The target was an ABC transporter Uup C-terminal domain-containing protein from bacteria, possibly a single domain of it.

Target sequence: MSVQNEMRRVKKTNLEHSARRLRMEIESLAQTISINLDCGLKNPEELPVNEVDSQWDELKSKWADLNVTLAEIKRLEAELT

Starting nanobody (VHH), numbered sequentially along the chain: QVQLVESGGGLVQAGGSLRLSCAASGFTSDYYVTHWYRQAPGKEREWVAAIVLKNGLTHYADSVKGRFTISRDNAKNTVYLQMNSLKPEDTAVYYCNVLDLSKKSRSSFYWGQGTQVTVSS

In silico complex, binder last:
């Protein structure tokens, strides 16, 4: 029991570090997309729509990973309470 | 092998200025976006500013607009954050983040170790 709870605390701490990095990576991608889509800064025919499409796909993948990570943290918190 | 080194942090009084540097080496492509983030003690990390190195386009967080300027020196592979009119609320560890967009669908993210900025009242 106490060994299992210590393993859960370590796992939760590692997942919290992963969640923080995922948040920052998602934010960096989102800000990059915002810059690339700003029509006030570019002619519409010069918009890098294919590059943005790739950036958006990566953002969605990281967002899904973040949600899985947060759900596991919540599950471990419940098991430790 | 990409390496990032932040510098230029320090202690400054409110109203003062600092210039942070993010020097990069080992880049092999030409499509990079540099972001500055900051984290105050006990707070979540906050996005501050970004610059697209290829074309020089920039964005700023509302909290720093008009006070901070992000710029680049491509000959030195360095991005700067000029911070003017500093407030105690700007006290944080400042991190640079380089996003390499040259590979479709698999971006590489590089982080510096951070530089401390302390603004005293």
């Amino acid at each position: 029991m106490s060994v299992q709870n210590e393993m859960r605390r370590v796992k939760k701490t590692n997942l919290e570090h992963s969640a923080r990095r995922l948040r920052m990576e998602i934010e960096s991608l989102a800000q990059t997309i915002s810059i690339n889509l700003d029509c006030g800064l570019k002619n519409p025919e010069e918009l890098p729509v294919n590059e943005v499409d790739s950036q958006w796909d990566e953002l969605k993948s990281k967002w899904a990973d973040l949600n899985v990570t947060l759900a596991e943290i919540k599950r471990l918190e419940a098991e430790l309470t | 092998q990409v390496q990032l080194v932040e510098s230029g942090g320090g202690l400054v009084q409110a109203g003062g200025s600092l210039r942070l540097s993010c020097a990069a080496s080992g880049f092999t492509s030409d499509y990079y976006v540099t972001h500055w983030y900051r984290q105050a003690p006990g707070k979540e990390r906050e996005w501050v500013a970004a610059i697209v190195l290829k074309n020089g386009l920039t964005h700023y967080a509302d909290s720093v607009k008009g006070r901070f300027t992000i710029s680049r020196d491509n000959a030195k592979n360095t991005v700067y954050l000029q911070m003017n009119s500093l407030k105690p609320e700007d006290t944080a560890v400042y991190y640079c983040n380089v996003l390499d967009l040259s590979k479709k669908s698999r971006s590489s993210f590089y982080w510096g170790q951070g530089t401390q900025v302390t603004v005293s009242s």

Every structure and binding effect described here was predicted by computation, and none was measured.

The first variant carried K104L, in the binder's CDR3. The starting design, which served as the running best, had no reliable placement on the target, so no contacts could be assigned to K104. In simulations of the complex, the K104L variant was predicted to bind less favorably than the running best. It did not settle on the target either, leaving no contacts to explain the cost of trading a charge for a hydrophobic side chain. The mutation was dropped.

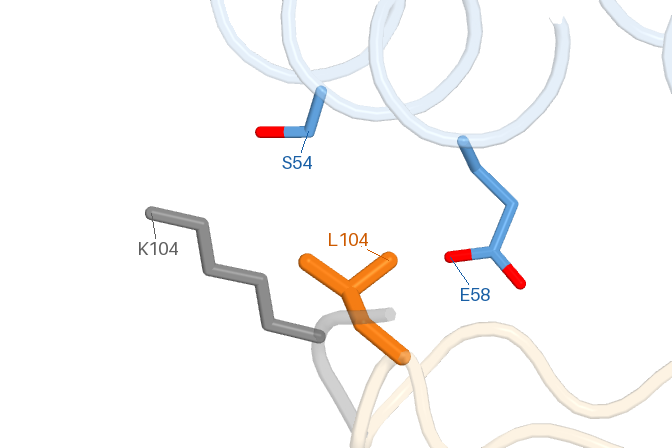
K104L near target S54 and E58, with the old binder overlaid on the new pose, the old side chain in gray, the new one in orange and target residues in blue. The close-ups each come from a single predicted structure, whose polar contacts are dashed; the discussion ignores those that don't recur across predictions.

F109M replaced an aromatic ring in CDR3, as yet without known partners, with a flexible hydrophobic chain. Upon this mutation, the complex was predicted to form less readily. The pose stayed uncertain and offered no structural explanation, and F109 was kept.

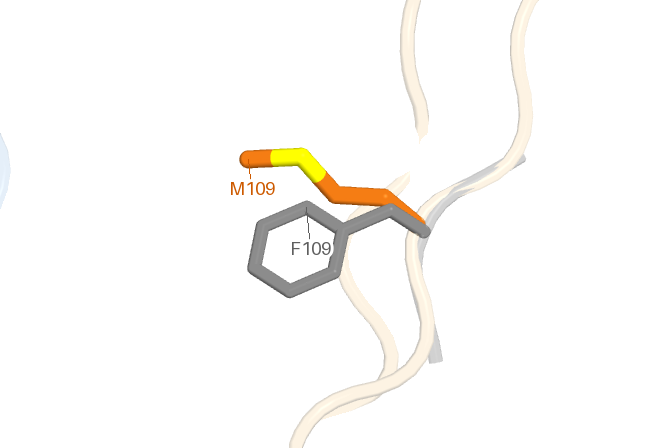
F109M, with the old binder overlaid on the new pose and no target residue close enough to be drawn.

L101I moved the branch point of a CDR3 side chain closer to the backbone, at another position with no established contacts. The computed result was that this variant may well bind less tightly than the running best. Without a dependable model of the complex, the cost of this small change in shape could not be traced. L101 stayed.

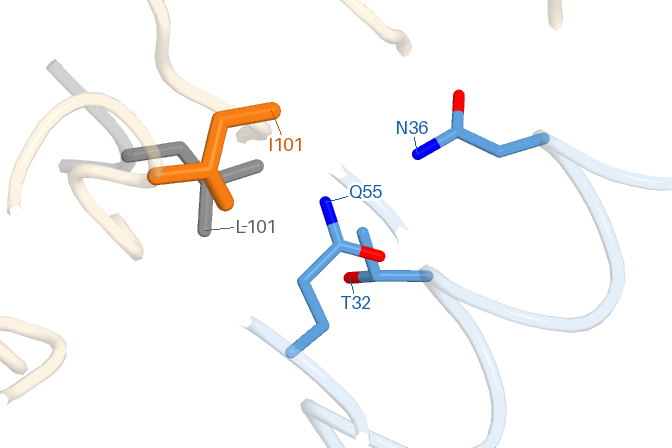
L101I with target T32, N36 and Q55.

The next variant combined H59N in CDR2 with F109K in CDR3, replacing two rings whose partners were undefined. Under these mutations, the predicted affinity moved downward. No clear binding mode emerged, and the two effects could not be separated. Both mutations were discarded.

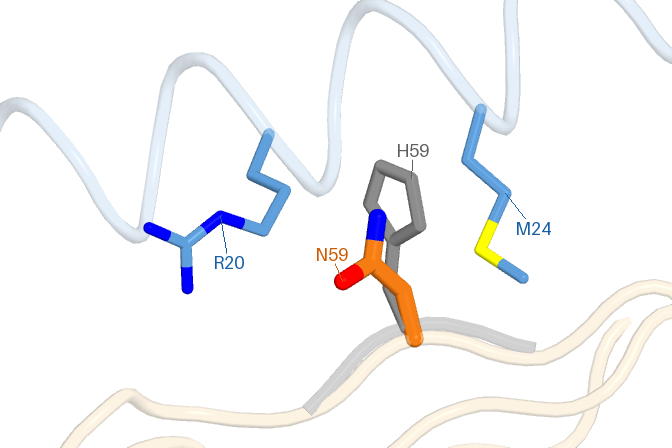
H59N near target R20 and M24, with the old binder overlaid on the new pose.

H35W in CDR1 and L57F in CDR2 put larger aromatic side chains at two positions without assigned contacts. Their joint effect on modelled binding was detrimental. The added hydrophobic surface did not give the binder a definite site, and neither mutation was retained.

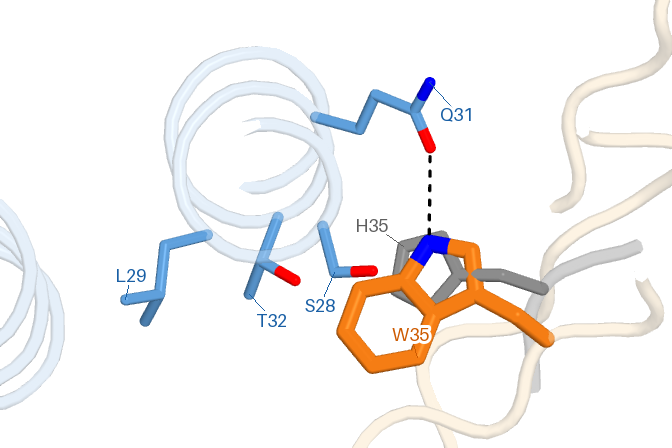
H35W with target S28, L29, Q31 and T32.

V33H in CDR1 came together with K104Q in CDR3, where neither original residue had a known partner. With this pair, the binder appeared in the predictions to bind less tightly. Its placement remained unresolved, so the contacts gave no reason for the decline. The starting design was still the running best.

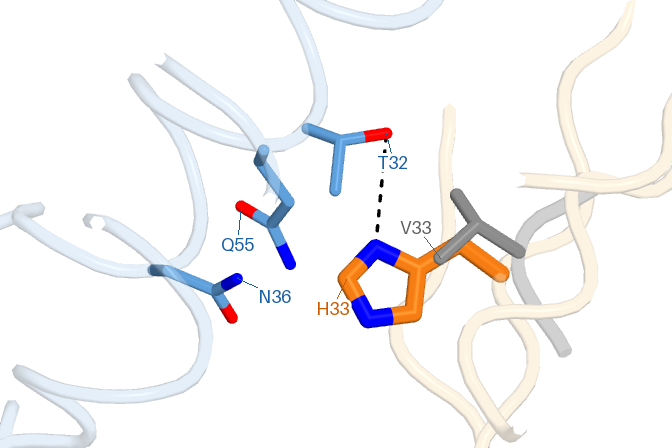
V33H with target T32, N36 and Q55.

H35Q and F109N exchanged rings in CDR1 and CDR3, again without defined contacts, for polar amides. In simulations, this variant was predicted to bind less favorably than the running best. It had no trustworthy pose from which to apportion the loss, and it was set aside.

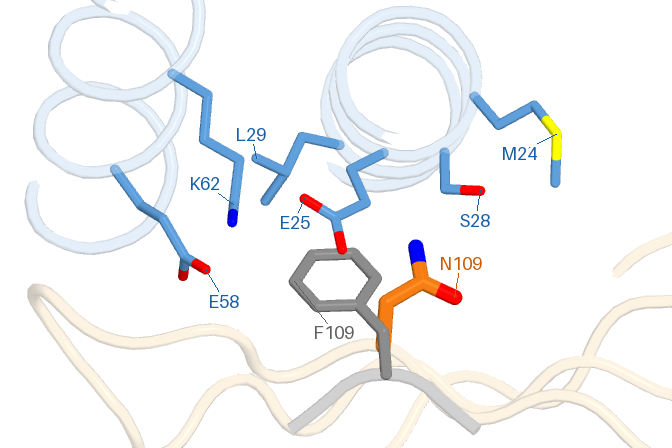
F109N with target M24, E25, S28, L29, E58 and K62.

S107Y replaced a small CDR3 serine, which had no assignable contacts, with a large aromatic residue. Upon S107Y, the complex was predicted to form far more readily, and the binder took up a defined position on the target's helices. Y107 lay against target L29, S54, Q55 and E58. It formed a hydrogen bond to the backbone of Q55, while its own backbone formed another to E58.

Tyrosine probably suited this site because its ring could cover a leucine and the nonpolar portions of polar side chains, while its hydroxyl remained available for hydrogen bonding. A serine would have been too short to do the same. Contacts could now also be read for the binder's H35, H59 and F109. This variant became the running best, and S107Y was carried forward.

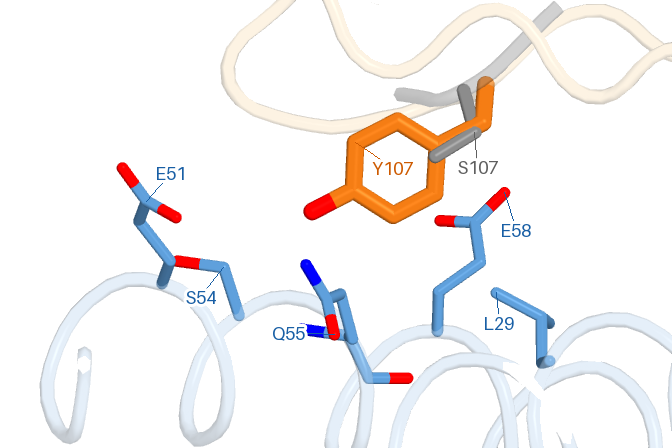
S107Y with target L29, E51, S54, Q55 and E58.

The following variant paired Y107E with F109V. In the running best, Y107 sat against target L29, S54, Q55 and E58, and F109 rested on target E25, L29 and K62. The predictions suggested that this variant may well bind far less tightly, and the defined pose was lost. Both rings covering L29 were gone, and the new glutamate may have been repelled by target E58. Either mutation could have been responsible, and neither was kept.

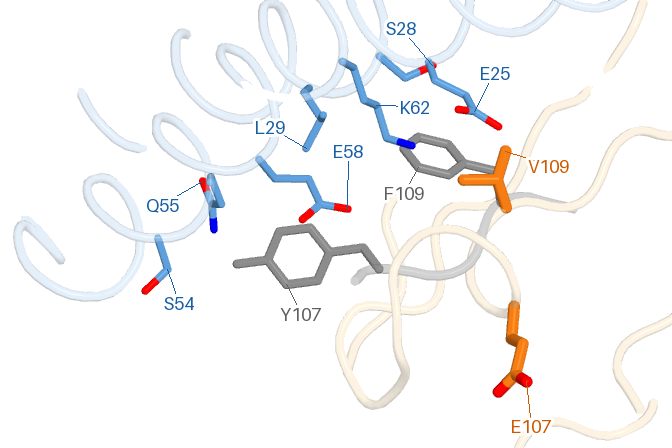
Y107E and F109V overlaid on the earlier design's pose, with target E25, L29, Q55, E58 and K62.

Y107I and F109L put aliphatic side chains in place of the same two rings, which shared target L29 and reached Q55 and K62, respectively. Under these mutations, the computed affinity moved sharply downward, and the binder no longer had a reliable placement. Hydrophobic character alone was apparently insufficient. The site probably needed the reach or flat face of at least one ring, or the tyrosine's hydroxyl. Y107 and F109 remained.

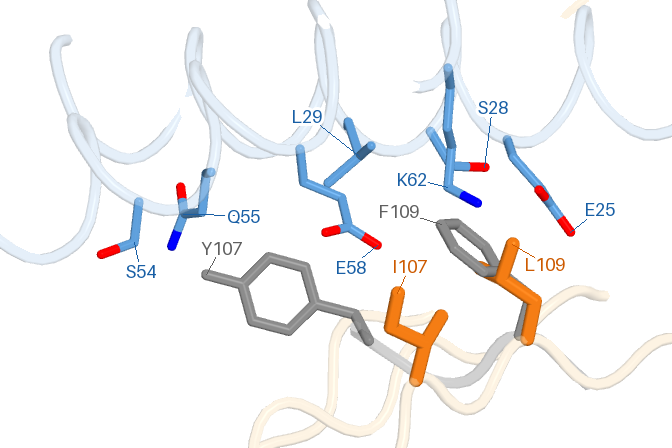
Y107I and F109L overlaid on the earlier design's pose, with target E25, L29, Q55, E58 and K62.

H35Q was next combined with H59S. The binder's H35 lay against target S28 and hydrogen-bonded to the S28 backbone and to T32. H59 leaned on target S34 and I35 and hydrogen-bonded to D38. The predicted effect on binding was strongly detrimental, and no dependable pose remained. Each histidine had supplied both a flat surface and polar bonding, which a flexible glutamine and a short serine may have been unable to reproduce. Their separate contributions were unknown, and both histidines were kept.

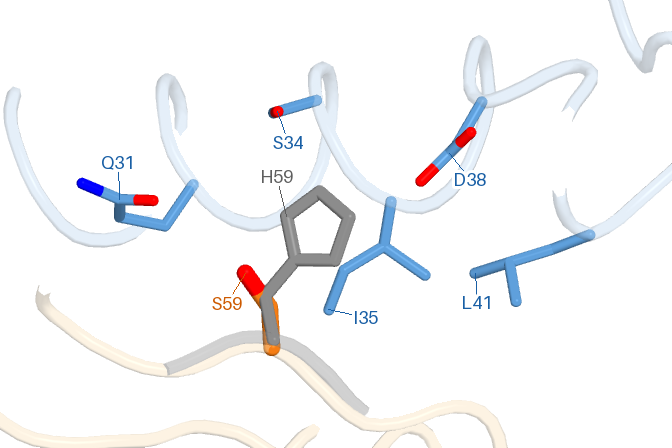
H59S overlaid on the earlier design's pose, with target Q31, S34, I35, D38 and L41.

K54R in CDR2 was made together with N97L at the base of CDR3. K54 had no persistent contact with the target, whereas N97 hydrogen-bonded to target S28. With these mutations, the binder appeared to bind more tightly in the modelled complex. R54 formed a salt bridge with target E51, and L97 only grazed S28. The binder's framework residue Y37 also gave up its hydrogen bonds to the side chain and backbone of S28 and gained one to target E27.

Arginine's broad charged group may have reached E51 more consistently than lysine's amine, although the rearrangement around S28 could also have helped. Neither mutation was tested separately, so the gain belonged to the pair. Both were carried forward with S107Y as the running best.

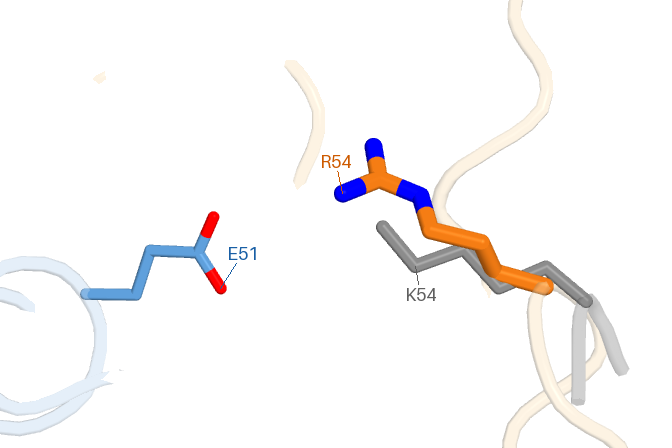
K54R with target E51.

R106K exchanged one positive residue for another in CDR3, where R106 hydrogen-bonded to target E58 through its own backbone. In simulations, the R106K variant was predicted to bind about as favorably as the running best. K106 made the same bond, which probably explained the tolerance, since a main-chain contact does not require a particular side chain. The running best kept R106.

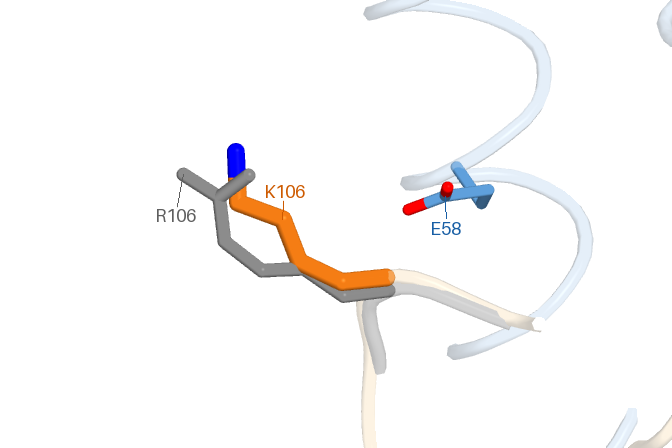
R106K with target E58.

F109N was then made on its own, replacing the ring that rested on target E25, L29 and K62. Upon F109N, the complex was predicted to form far less readily, and the binder lost its defined position. This variant isolated the importance of F109, because Y107 was still present. A small polar amide presumably could not cover L29 and the nonpolar stems of E25 and K62. The mutation was dropped.

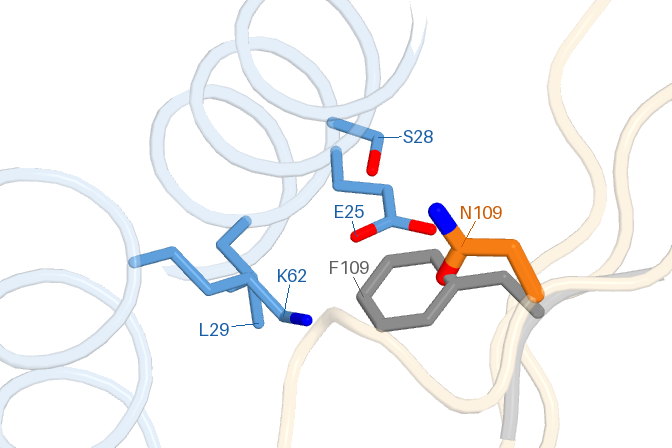
F109N overlaid on the earlier design's pose, with target E25, S28, L29 and K62.

L57K and L101R introduced positive charges into CDR2 and CDR3. L57 had nestled against L41 and K42 in a target loop, and L101 against target Q55. By prediction, this variant may well bind less tightly than the running best. K57 only brushed target I35 and C39, while R101 hydrogen-bonded to target S54. Elsewhere in the binder, L99 gained contact with target S28, but Y31 lost its hydrogen bond and packing with E51, and R106 lost its backbone bond to E58.

The new contacts apparently did not make up for those lost. A lysine may also have been ill suited to a spot beside the hydrophobic L41 and positive K42, though its effect was not isolated. Both leucines were retained.

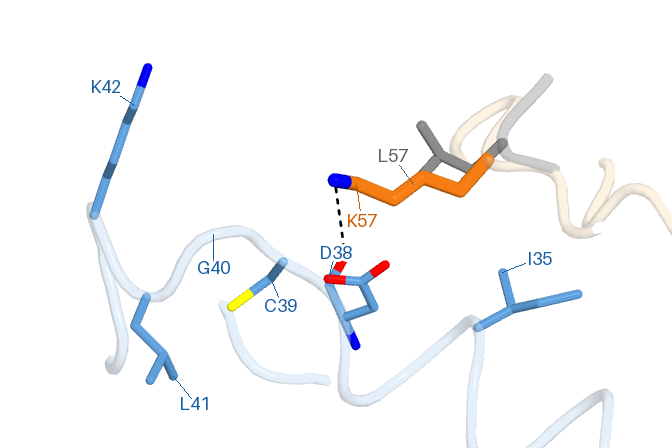
L57K with target I35, D38, C39, L41 and K42.

H59F substituted a nonpolar ring for the CDR2 histidine that contacted target S34 and I35 and hydrogen-bonded to D38. Under H59F, the predicted affinity moved steeply downward, and the pose became unreliable. Phenylalanine is somewhat larger and cannot offer D38 a hydrogen bond, so the site probably depended on histidine's polar nitrogens or its compact fit. H59 was kept.

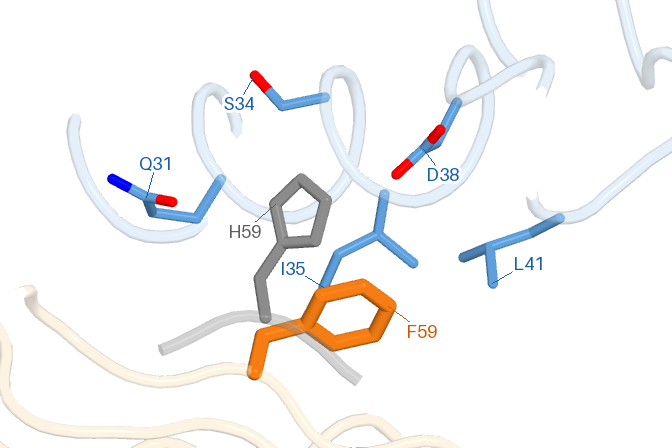
H59F with target Q31, S34, I35, D38 and L41.

The best design overall carried K54R, N97L and S107Y. It was predicted to bind far better than the starting design, with moderate confidence in the modelled interface.

Final sequence: QVQLVESGGGLVQAGGSLRLSCAASGFTSDYYVTHWYRQAPGKEREWVAAIVLRNGLTHYADSVKGRFTISRDNAKNTVYLQMNSLKPEDTAVYYCLVLDLSKKSRYSFYWGQGTQVTVSS

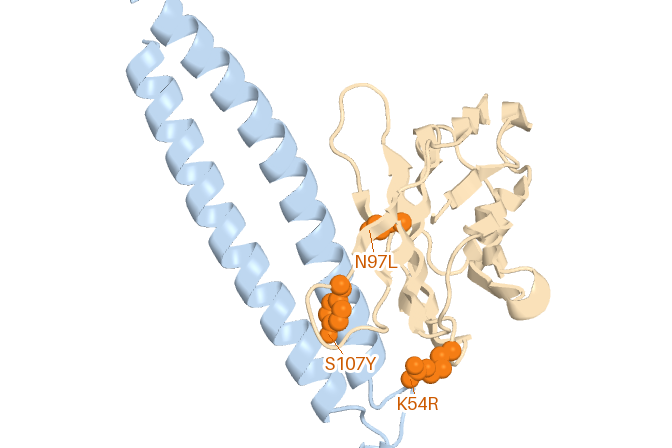
The whole final complex, with the target in pale blue, the binder in pale orange and the side chains that differ from the start as orange spheres.

For this target, the predictions favored two aromatic CDR3 residues around target L29: a tyrosine at binder position 107, reaching S54, Q55 and E58, and a phenylalanine at 109, reaching E25 and K62. They also favored histidine at 59, where it could both pack on I35 and hydrogen-bond to D38. These positions had the clearest support from single mutations.

Evidence from paired mutations favored histidine at 35 against target S28 and T32, leucines at 57 and 101, and an arginine at 54 facing E51, together with leucine at 97. Position 106 accepted either arginine or lysine. The binder's framework completed the modelled interface, with Y37, R45 and W111 on target M24 and W47 on E27 and Q31, though these residues were never varied. The predictions argued against replacing the rings at 107 and 109 with smaller aliphatic or polar side chains, putting a nonpolar ring at 59, and trading the leucines at 57 and 101 together for positive charges.